Engineer: The target is a carboxypeptidase regulatory-like domain-containing protein from a Planctomycetales bacterium: MKSLHLMLPLSFCALLALGCGPSGPKTYTASGAVTFDGQPVESGEIIFRAADGAAASWEGKIEGGKYSLQATAGAKRVEITARRQTASPAAADSGEPAIQFESYIPEQYNEKSTLTAEVSADGDNVFDFNLTP

The starting antibody Fv, numbered sequentially along each chain, is: VH: QVQLQESGAEVMKPGASVKISCKATGYSINSHWMEWVKQRPGHGLEWIGEIRAAFDSTYYNEKFKGKATFTADTSSNTAYMQLSSLTSEDSAVYYCARDYGGFDYWGQGTTLTVSS VL: DIELTQSPATLSVTPGDSVSLSCRASQSVEKHLHWYQQKSHESPRLLIKYASTLESGIPSRFSGSGSGTDFTLSINSVETEDFGMYFCQQDLILPFTFGGGTKLEIK

The predicted pose of the binder on its target:
Amino acid sequence: MKSLHLMLPLSFCALLALGCGPSGPKTYTASGAVTFDGQPVESGEIIFRAADGAAASWEGKIEGGKYSLQATAGAKRVEITARRQTASPAAADSGEPAIQFESYIPEQYNEKSTLTAEVSADGDNVFDFNLTP
Amino acid sequence: QVQLQESGAEVMKPGASVKISCKATGYSINSHWMEWVKQRPGHGLEWIGEIRAAFDSTYYNEKFKGKATFTADTSSNTAYMQLSSLTSEDSAVYYCARDYGGFDYWGQGTTLTVSS
Amino acid sequence: DIELTQSPATLSVTPGDSVSLSCRASQSVEKHLHWYQQKSHESPRLLIKYASTLESGIPSRFSGSGSGTDFTLSINSVETEDFGMYFCQQDLILPFTFGGGTKLEIK
């Protein structure tokens, strides 16, 4: 009920399944917040993978610490990756670019992730991920 | 079984362009970064850059900006790298690779020879 | 760019010897350091990820250690199929970079 505004845009996105053909498994909106060390993940990627070892996956972009994606019901293994700008130590000494990009989310939240989400046909499917170093 | 299958060897003249393909099987290219790597004899391995097909996100090594362009076609599960304005310095083996905790799967390599 | 310096450039050994290969980074890459093997006319093969995690299907005689700037790949009791090139690679900071390699060859 409190997620009514989130459901309206994603119900419209569910109609985009018409471009994928006349049949396919029903999908549901999953959304939430992502933080690292207490700060929003400003730009990144979140992936829900089938927990049963199947190759199926559902992808969302993290923007401003928030994500939204469509996934089938069931248990999902969740992976999160992101890059951030940092000051380049070498730039002060060598004339190289003053910024560099760091892949800062540890492997325990992506390749080695144990993060999970249980996508439900009759729930709000809000999953927040508060990651630590 | 994850596999990356690259297009065949190319012989090109200076000033031409070439497009190398990398077809993935066993996974969706939307779910991982795809990396591109150059190897010349005596120069080791050089990272060219990467693409995330799901979001059309790219990062290029500054050395290759303006030389390499990445695209992907998710309907064919294939990533592409175009190399433009070829010179003899572009003669190399080019690899695509999947990034998943290191580069865990590599294409077989595409040999490019640029000669007049 | 982060420079990865591998030493020695060439390591000549007899099968059954145990060896260690060094990779040093010009700044900390934390544990974002991976090791590859490349045999003649083949693509690189991932051996060790995140400094010390053995990749699936790689023999247990391979191991990795280190963090920050100093990393080591160890091969306990080298076998004849182990001869070839070994590269380290970092993926913490863009651009990703590779070391210059160590050639492991028969003595």

Analyst: All structures and binding outcomes here are computed predictions, and none has been measured.

Engineer: What comes of a first round with H:Asn30Phe in the binder's heavy chain and L:Leu92Met in its light chain?

Analyst: The pair ranks worse, so the starting design remains our template. In CDR-H1, H:Phe30 rests against target Glu59, which the asparagine only grazes, and H:Ser31 gains contacts with target Ser57 and Glu59. In CDR-L3, L:Met92 keeps the backbone hydrogen bond to target Ser103 but loses leucine's packing against Glu102. That loss may outweigh the additions, though neither edit is isolated.

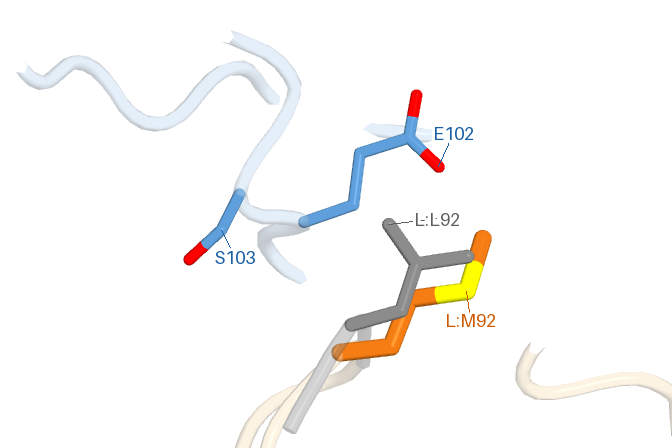
L:Leu92Met is shown with target Glu102 and Ser103, with the old side chain gray, the new one orange and target residues blue. The close-ups each come from a single predicted structure, whose polar contacts are dashed; the text follows the consensus of the predictions, so the two can differ.

Engineer: What about L:Thr53Asp in CDR-L2?

Analyst: It is a predicted gain and enters the template. Threonine touches and hydrogen-bonds to target Lys112, whereas aspartate forms a salt bridge with it. Giving the lysine a negatively charged partner probably explains the benefit. Elsewhere, L:Gln27 comes against target Pro89.

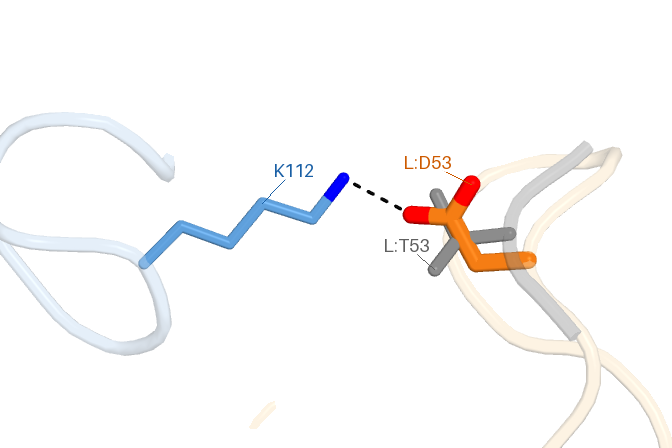
L:Thr53Asp is shown with target Lys112.

Engineer: How do L:Tyr50Phe and L:Leu94Gln fare together?

Analyst: They rank far worse and are dropped. In CDR-L2, L:Tyr50 lies against target Glu107, Glu111 and Lys112, and without its hydroxyl it meets only the glutamates. In CDR-L3, L:Gln94 retains the backbone hydrogen bond to target Phe101 but gives up leucine's packing against that ring and Arg83. L:Ile93 also loses target Glu102. Thinner packing is a plausible cause, but the blame cannot be divided from this round.

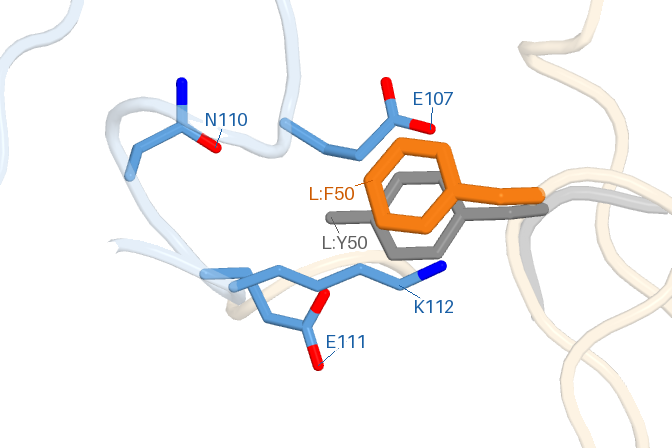
L:Tyr50Phe is shown with target Glu107, Asn110, Glu111 and Lys112.

Engineer: And H:Tyr100Phe in CDR-H3?

Analyst: It is expected to reduce affinity sharply, so tyrosine stays. Either ring sits against target Glu79 and Glu111, but only tyrosine hydrogen-bonds to target Arg77 and Glu79. A hydroxyl can both accept and donate, which suits that oppositely charged pair. Since the edit removes nothing else, those bonds appear important.

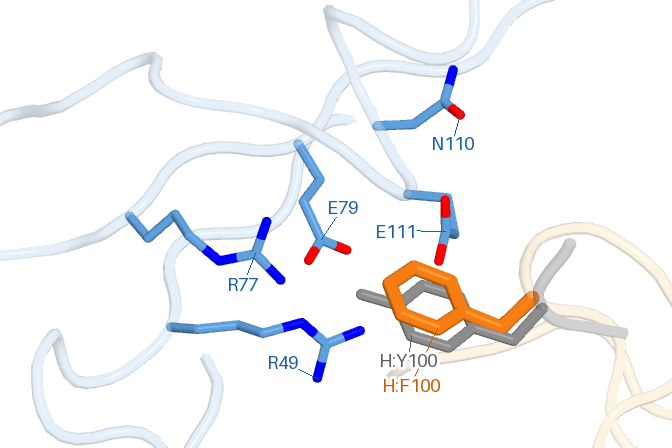
H:Tyr100Phe is shown with target Arg49, Arg77, Glu79, Asn110 and Glu111.

Engineer: In the same loop, what do H:Asp99Asn and H:Phe103Leu do?

Analyst: The calculation favors them, and both join the template. Neither position holds a stable contact with the target before or after, although H:Arg52 gains packing against target Glu45. Removing a charge and shrinking a side chain might help the loop settle, but the contacts do not really explain the result.

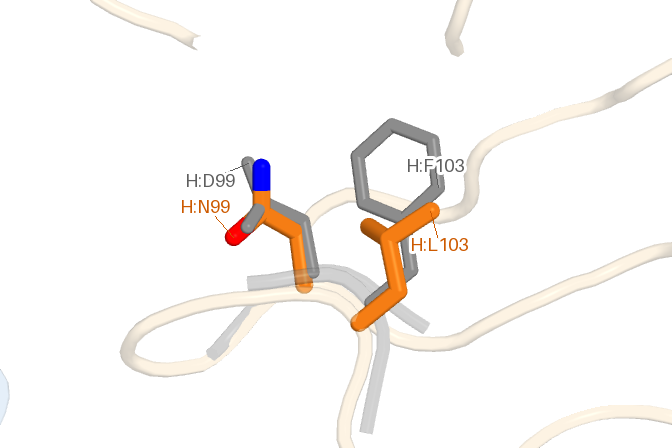
H:Asp99Asn and H:Phe103Leu are shown, with no target residue near enough to draw.

Engineer: What happens with H:Gly101Ser and L:Leu92Asp?

Analyst: A large predicted loss, and neither is kept. In CDR-H3, H:Ser101 packs against and hydrogen-bonds to target Glu111, which glycine hardly reaches. L:Asp92 preserves the backbone bond to target Ser103, but replaces leucine's packing against Glu102 with a negative charge beside that glutamate. Repulsion is a likely contributor, though losing glycine's flexibility could also matter.

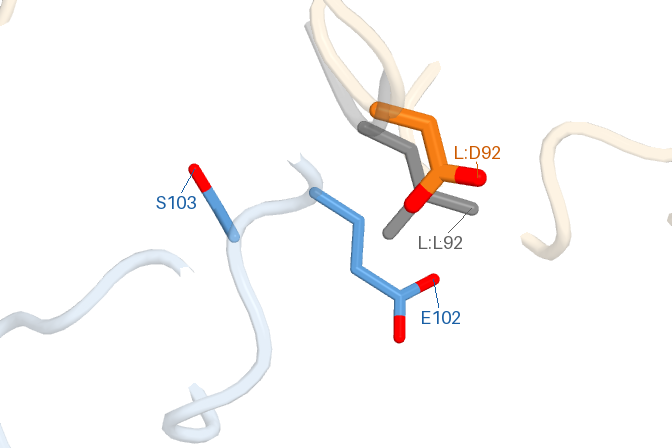
L:Leu92Asp is shown with target Glu102 and Ser103.

Engineer: How about L:Leu92Tyr with L:Leu94Met?

Analyst: This pair is expected to hurt, so the template keeps both leucines. The backbone bonds survive, L:Tyr92 packs against target Ser103 as well as Glu102, and L:Met94 covers target Arg83 and Phe101 as leucine does. With the old contacts at both positions intact, the cause is unclear.

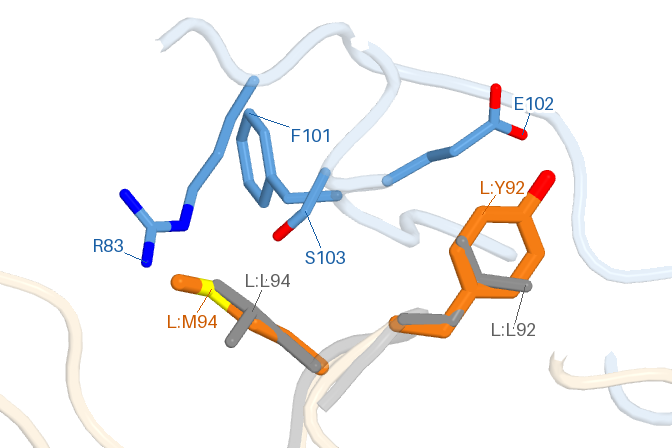
L:Leu92Tyr and L:Leu94Met are shown with target Arg83, Phe101, Glu102 and Ser103.

Engineer: What does H:Ser31Leu do in CDR-H1?

Analyst: It is disfavored by the calculation and set aside. The serine's backbone hydrogen bond to target Arg49 gives way to leucine packing against target Ile47, Ser57 and Glu59. H:Arg52 gains a salt bridge to target Glu45, but L:Leu92 and L:Leu94 lose their packing against target Glu102 and Arg83, respectively. The added bulk may shift the binder at the light chain's expense.

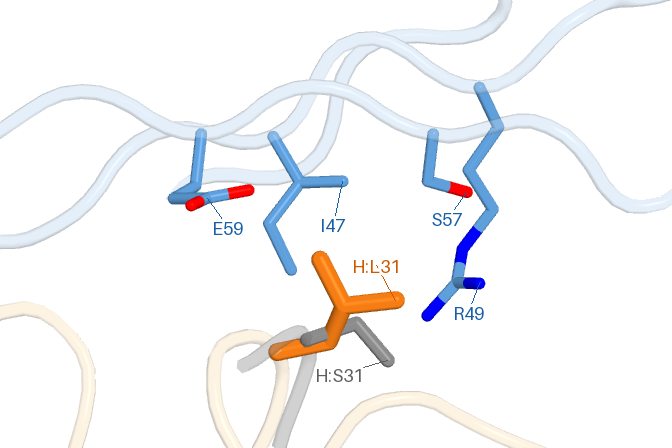
H:Ser31Leu is shown with target Ile47, Arg49, Ser57 and Glu59.

Engineer: And a round with H:Ala54Asn and L:Tyr50Gln?

Analyst: That ranks far worse, leaving the template unchanged. In CDR-H2, alanine fits against target Glu59, while the larger, polar asparagine only brushes it. L:Gln50 keeps tyrosine's contact with target Glu107 but misses Lys112, and L:Leu92 loses target Glu102. Both replacements of L:Tyr50 accompany large predicted losses, suggesting that tyrosine suits this spot, although each comes with another edit.

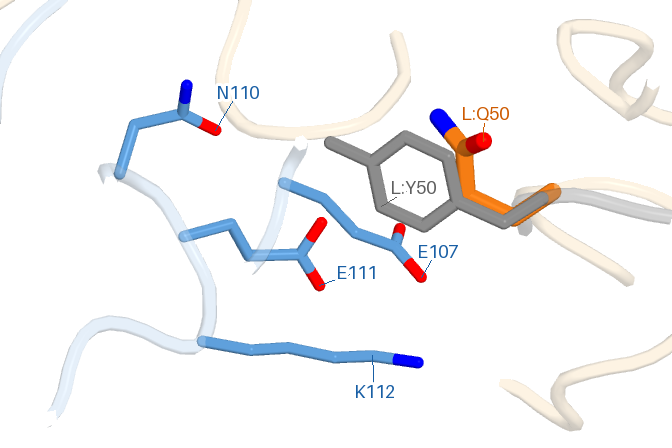
L:Tyr50Gln is shown with target Glu107, Asn110, Glu111 and Lys112.

Engineer: What about L:Asp91Ser in CDR-L3?

Analyst: The prediction is essentially level, and the edit is not adopted. Either residue merely skims target Ser103. L:Tyr50 loses its packing against target Lys112 here too, so that contact alone probably does not account for the tyrosine's apparent value.

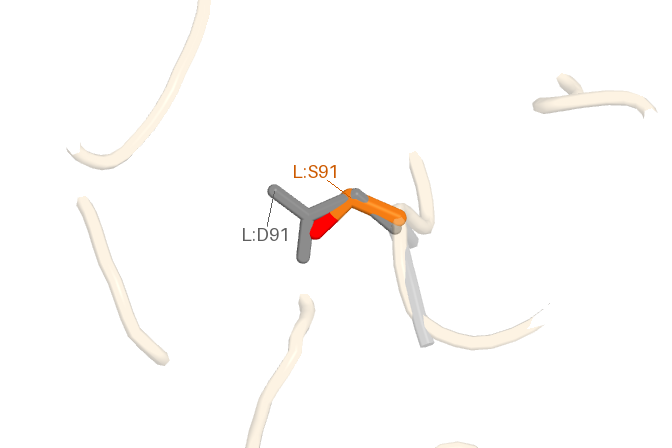
L:Asp91Ser is shown, with no target residue near enough to draw.

Engineer: And if L:Asp91Ser comes with L:Glu30Lys?

Analyst: The design again ranks about the same, so the template stands. In CDR-L1, L:Glu30 sits near the like charge of target Glu102, and lysine turns that into a salt bridge. L:Ser91 still skims target Ser103, and L:Tyr50 again loses target Lys112. The bridge brings no evident benefit, perhaps because water screens charges at this spot.

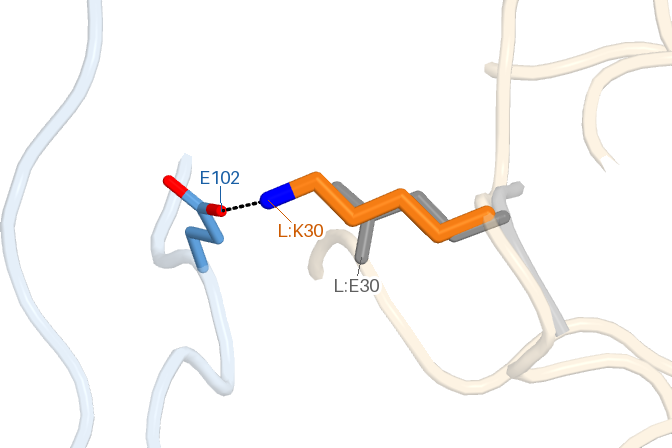
L:Glu30Lys is shown with target Glu102.

Engineer: How does H:Trp33Val fare in CDR-H1?

Analyst: It is a predicted loss, and tryptophan is retained. The broad indole rests against target Glu45, while valine makes no lasting target contact. H:Arg52 gains a salt bridge to that glutamate, but L:Tyr50 and L:Leu92 each lose packing. Valine seems too small to fill the space.

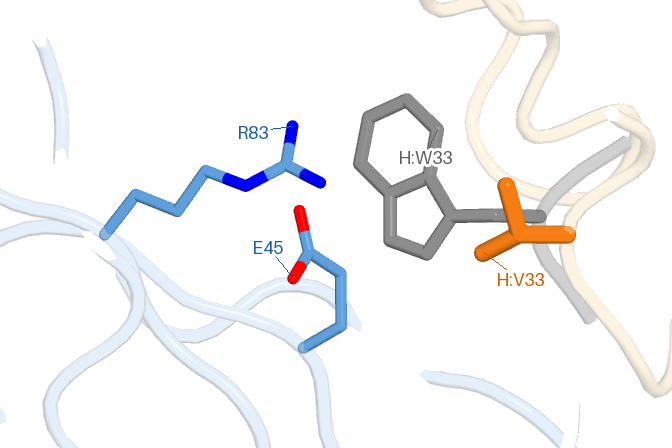
H:Trp33Val is shown with target Glu45 and Arg83.

Engineer: What comes of H:Glu50Asp with L:Leu94Gln?

Analyst: Together they are expected to enhance affinity, and both enter the template. In CDR-H2, the shorter aspartate preserves the salt bridge to target Arg83. L:Gln94 loses leucine's contact with that arginine but keeps both the backbone bond and the packing with target Phe101. H:Asn30 settles against target Glu59, while H:Ser31 loses its bond to target Arg49.

The same glutamine is part of a large predicted loss alongside L:Tyr50Phe, so either that partner carries the cost or glutamine depends on its surroundings. A shorter acid and a polar neighbor may suit the arginine together, but neither edit can take the credit alone.

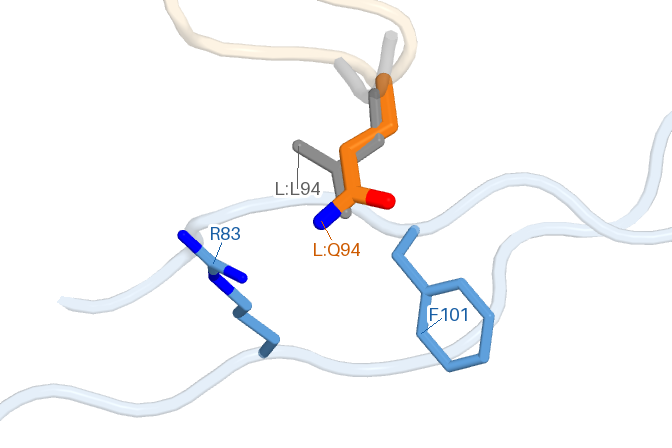
L:Leu94Gln is shown with target Arg83 and Phe101.

Engineer: What about H:Gly101Trp?

Analyst: The calculation strongly disfavors it, so glycine stays. Where glycine only grazes target Glu111, tryptophan spreads over target Pro106, Glu107, Asn110 and Glu111 and hydrogen-bonds to the asparagine. L:Asp91 gains a backbone bond to target Ser103, and L:Ile93 loses target Glu102. These mostly richer contacts do not explain the outcome. Since serine here also accompanies a large predicted loss, the loop may need glycine's small size or backbone freedom.

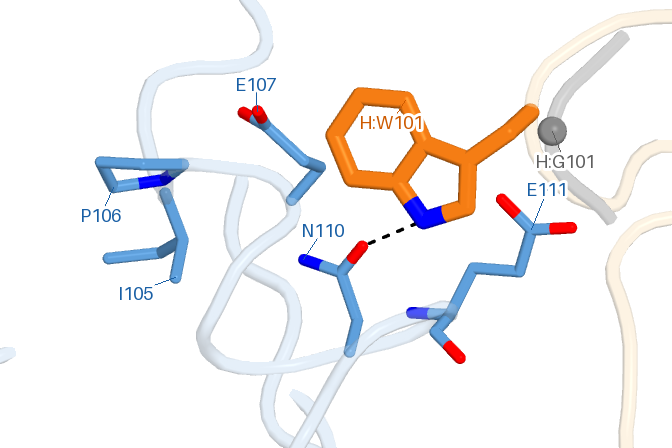
H:Gly101Trp is shown with target Ile105, Pro106, Glu107, Asn110 and Glu111.

Engineer: Which design is best overall?

Analyst: The template carrying H:Glu50Asp, H:Asp99Asn, H:Phe103Leu, L:Thr53Asp and L:Leu94Gln ranks far better than the start, and its interface is predicted with confidence: VH: QVQLQESGAEVMKPGASVKISCKATGYSINSHWMEWVKQRPGHGLEWIGDIRAAFDSTYYNEKFKGKATFTADTSSNTAYMQLSSLTSEDSAVYYCARNYGGLDYWGQGTTLTVSS VL: DIELTQSPATLSVTPGDSVSLSCRASQSVEKHLHWYQQKSHESPRLLIKYASDLESGIPSRFSGSGSGTDFTLSINSVETEDFGMYFCQQDLIQPFTFGGGTKLEIK

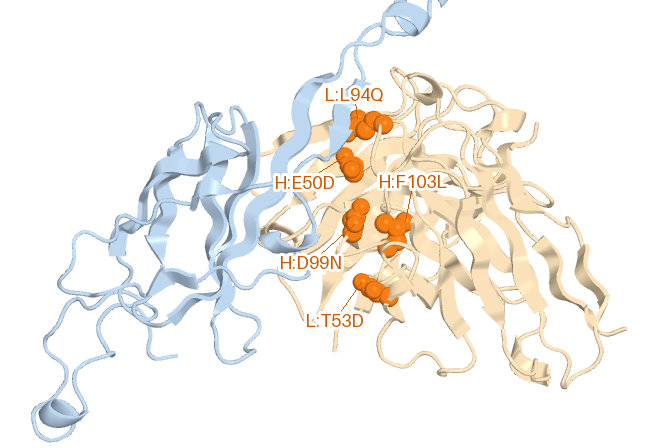
The final complex is shown with the target pale blue, the binder pale orange and side chains that differ from the start as orange spheres.

Engineer: What does this target want from a binder?

Analyst: The predictions favor well-placed polar partners for its charged surface. Single edits make the clearest case for H:Tyr100, whose hydroxyl meets target Arg77 and Glu79, and for the acidic L:Asp53 opposite target Lys112. They also support a large ring at H:Trp33 and small residues at H:Ser31 and H:Gly101.

The best model also has salt bridges from H:Asp50 to target Arg83 and from L:Lys49 to target Glu111. Aromatic packing comes from L:Tyr50 and the untested H:Phe55 and H:Tyr59, while L:Leu92 and L:Gln94 pair their backbones with the target strand at Ser103 and Phe101. H:Asp50 with L:Gln94, and H:Asn99 with H:Leu103, are supported only as pairs.

The predictions argue against removing the H:Tyr100 hydroxyl, shrinking H:Trp33 or adding bulk at H:Ser31 and H:Gly101, even when that adds contacts. Less conclusively, they disfavor replacing L:Tyr50 or L:Leu92, particularly exchanging the leucine for an acid beside target Glu102.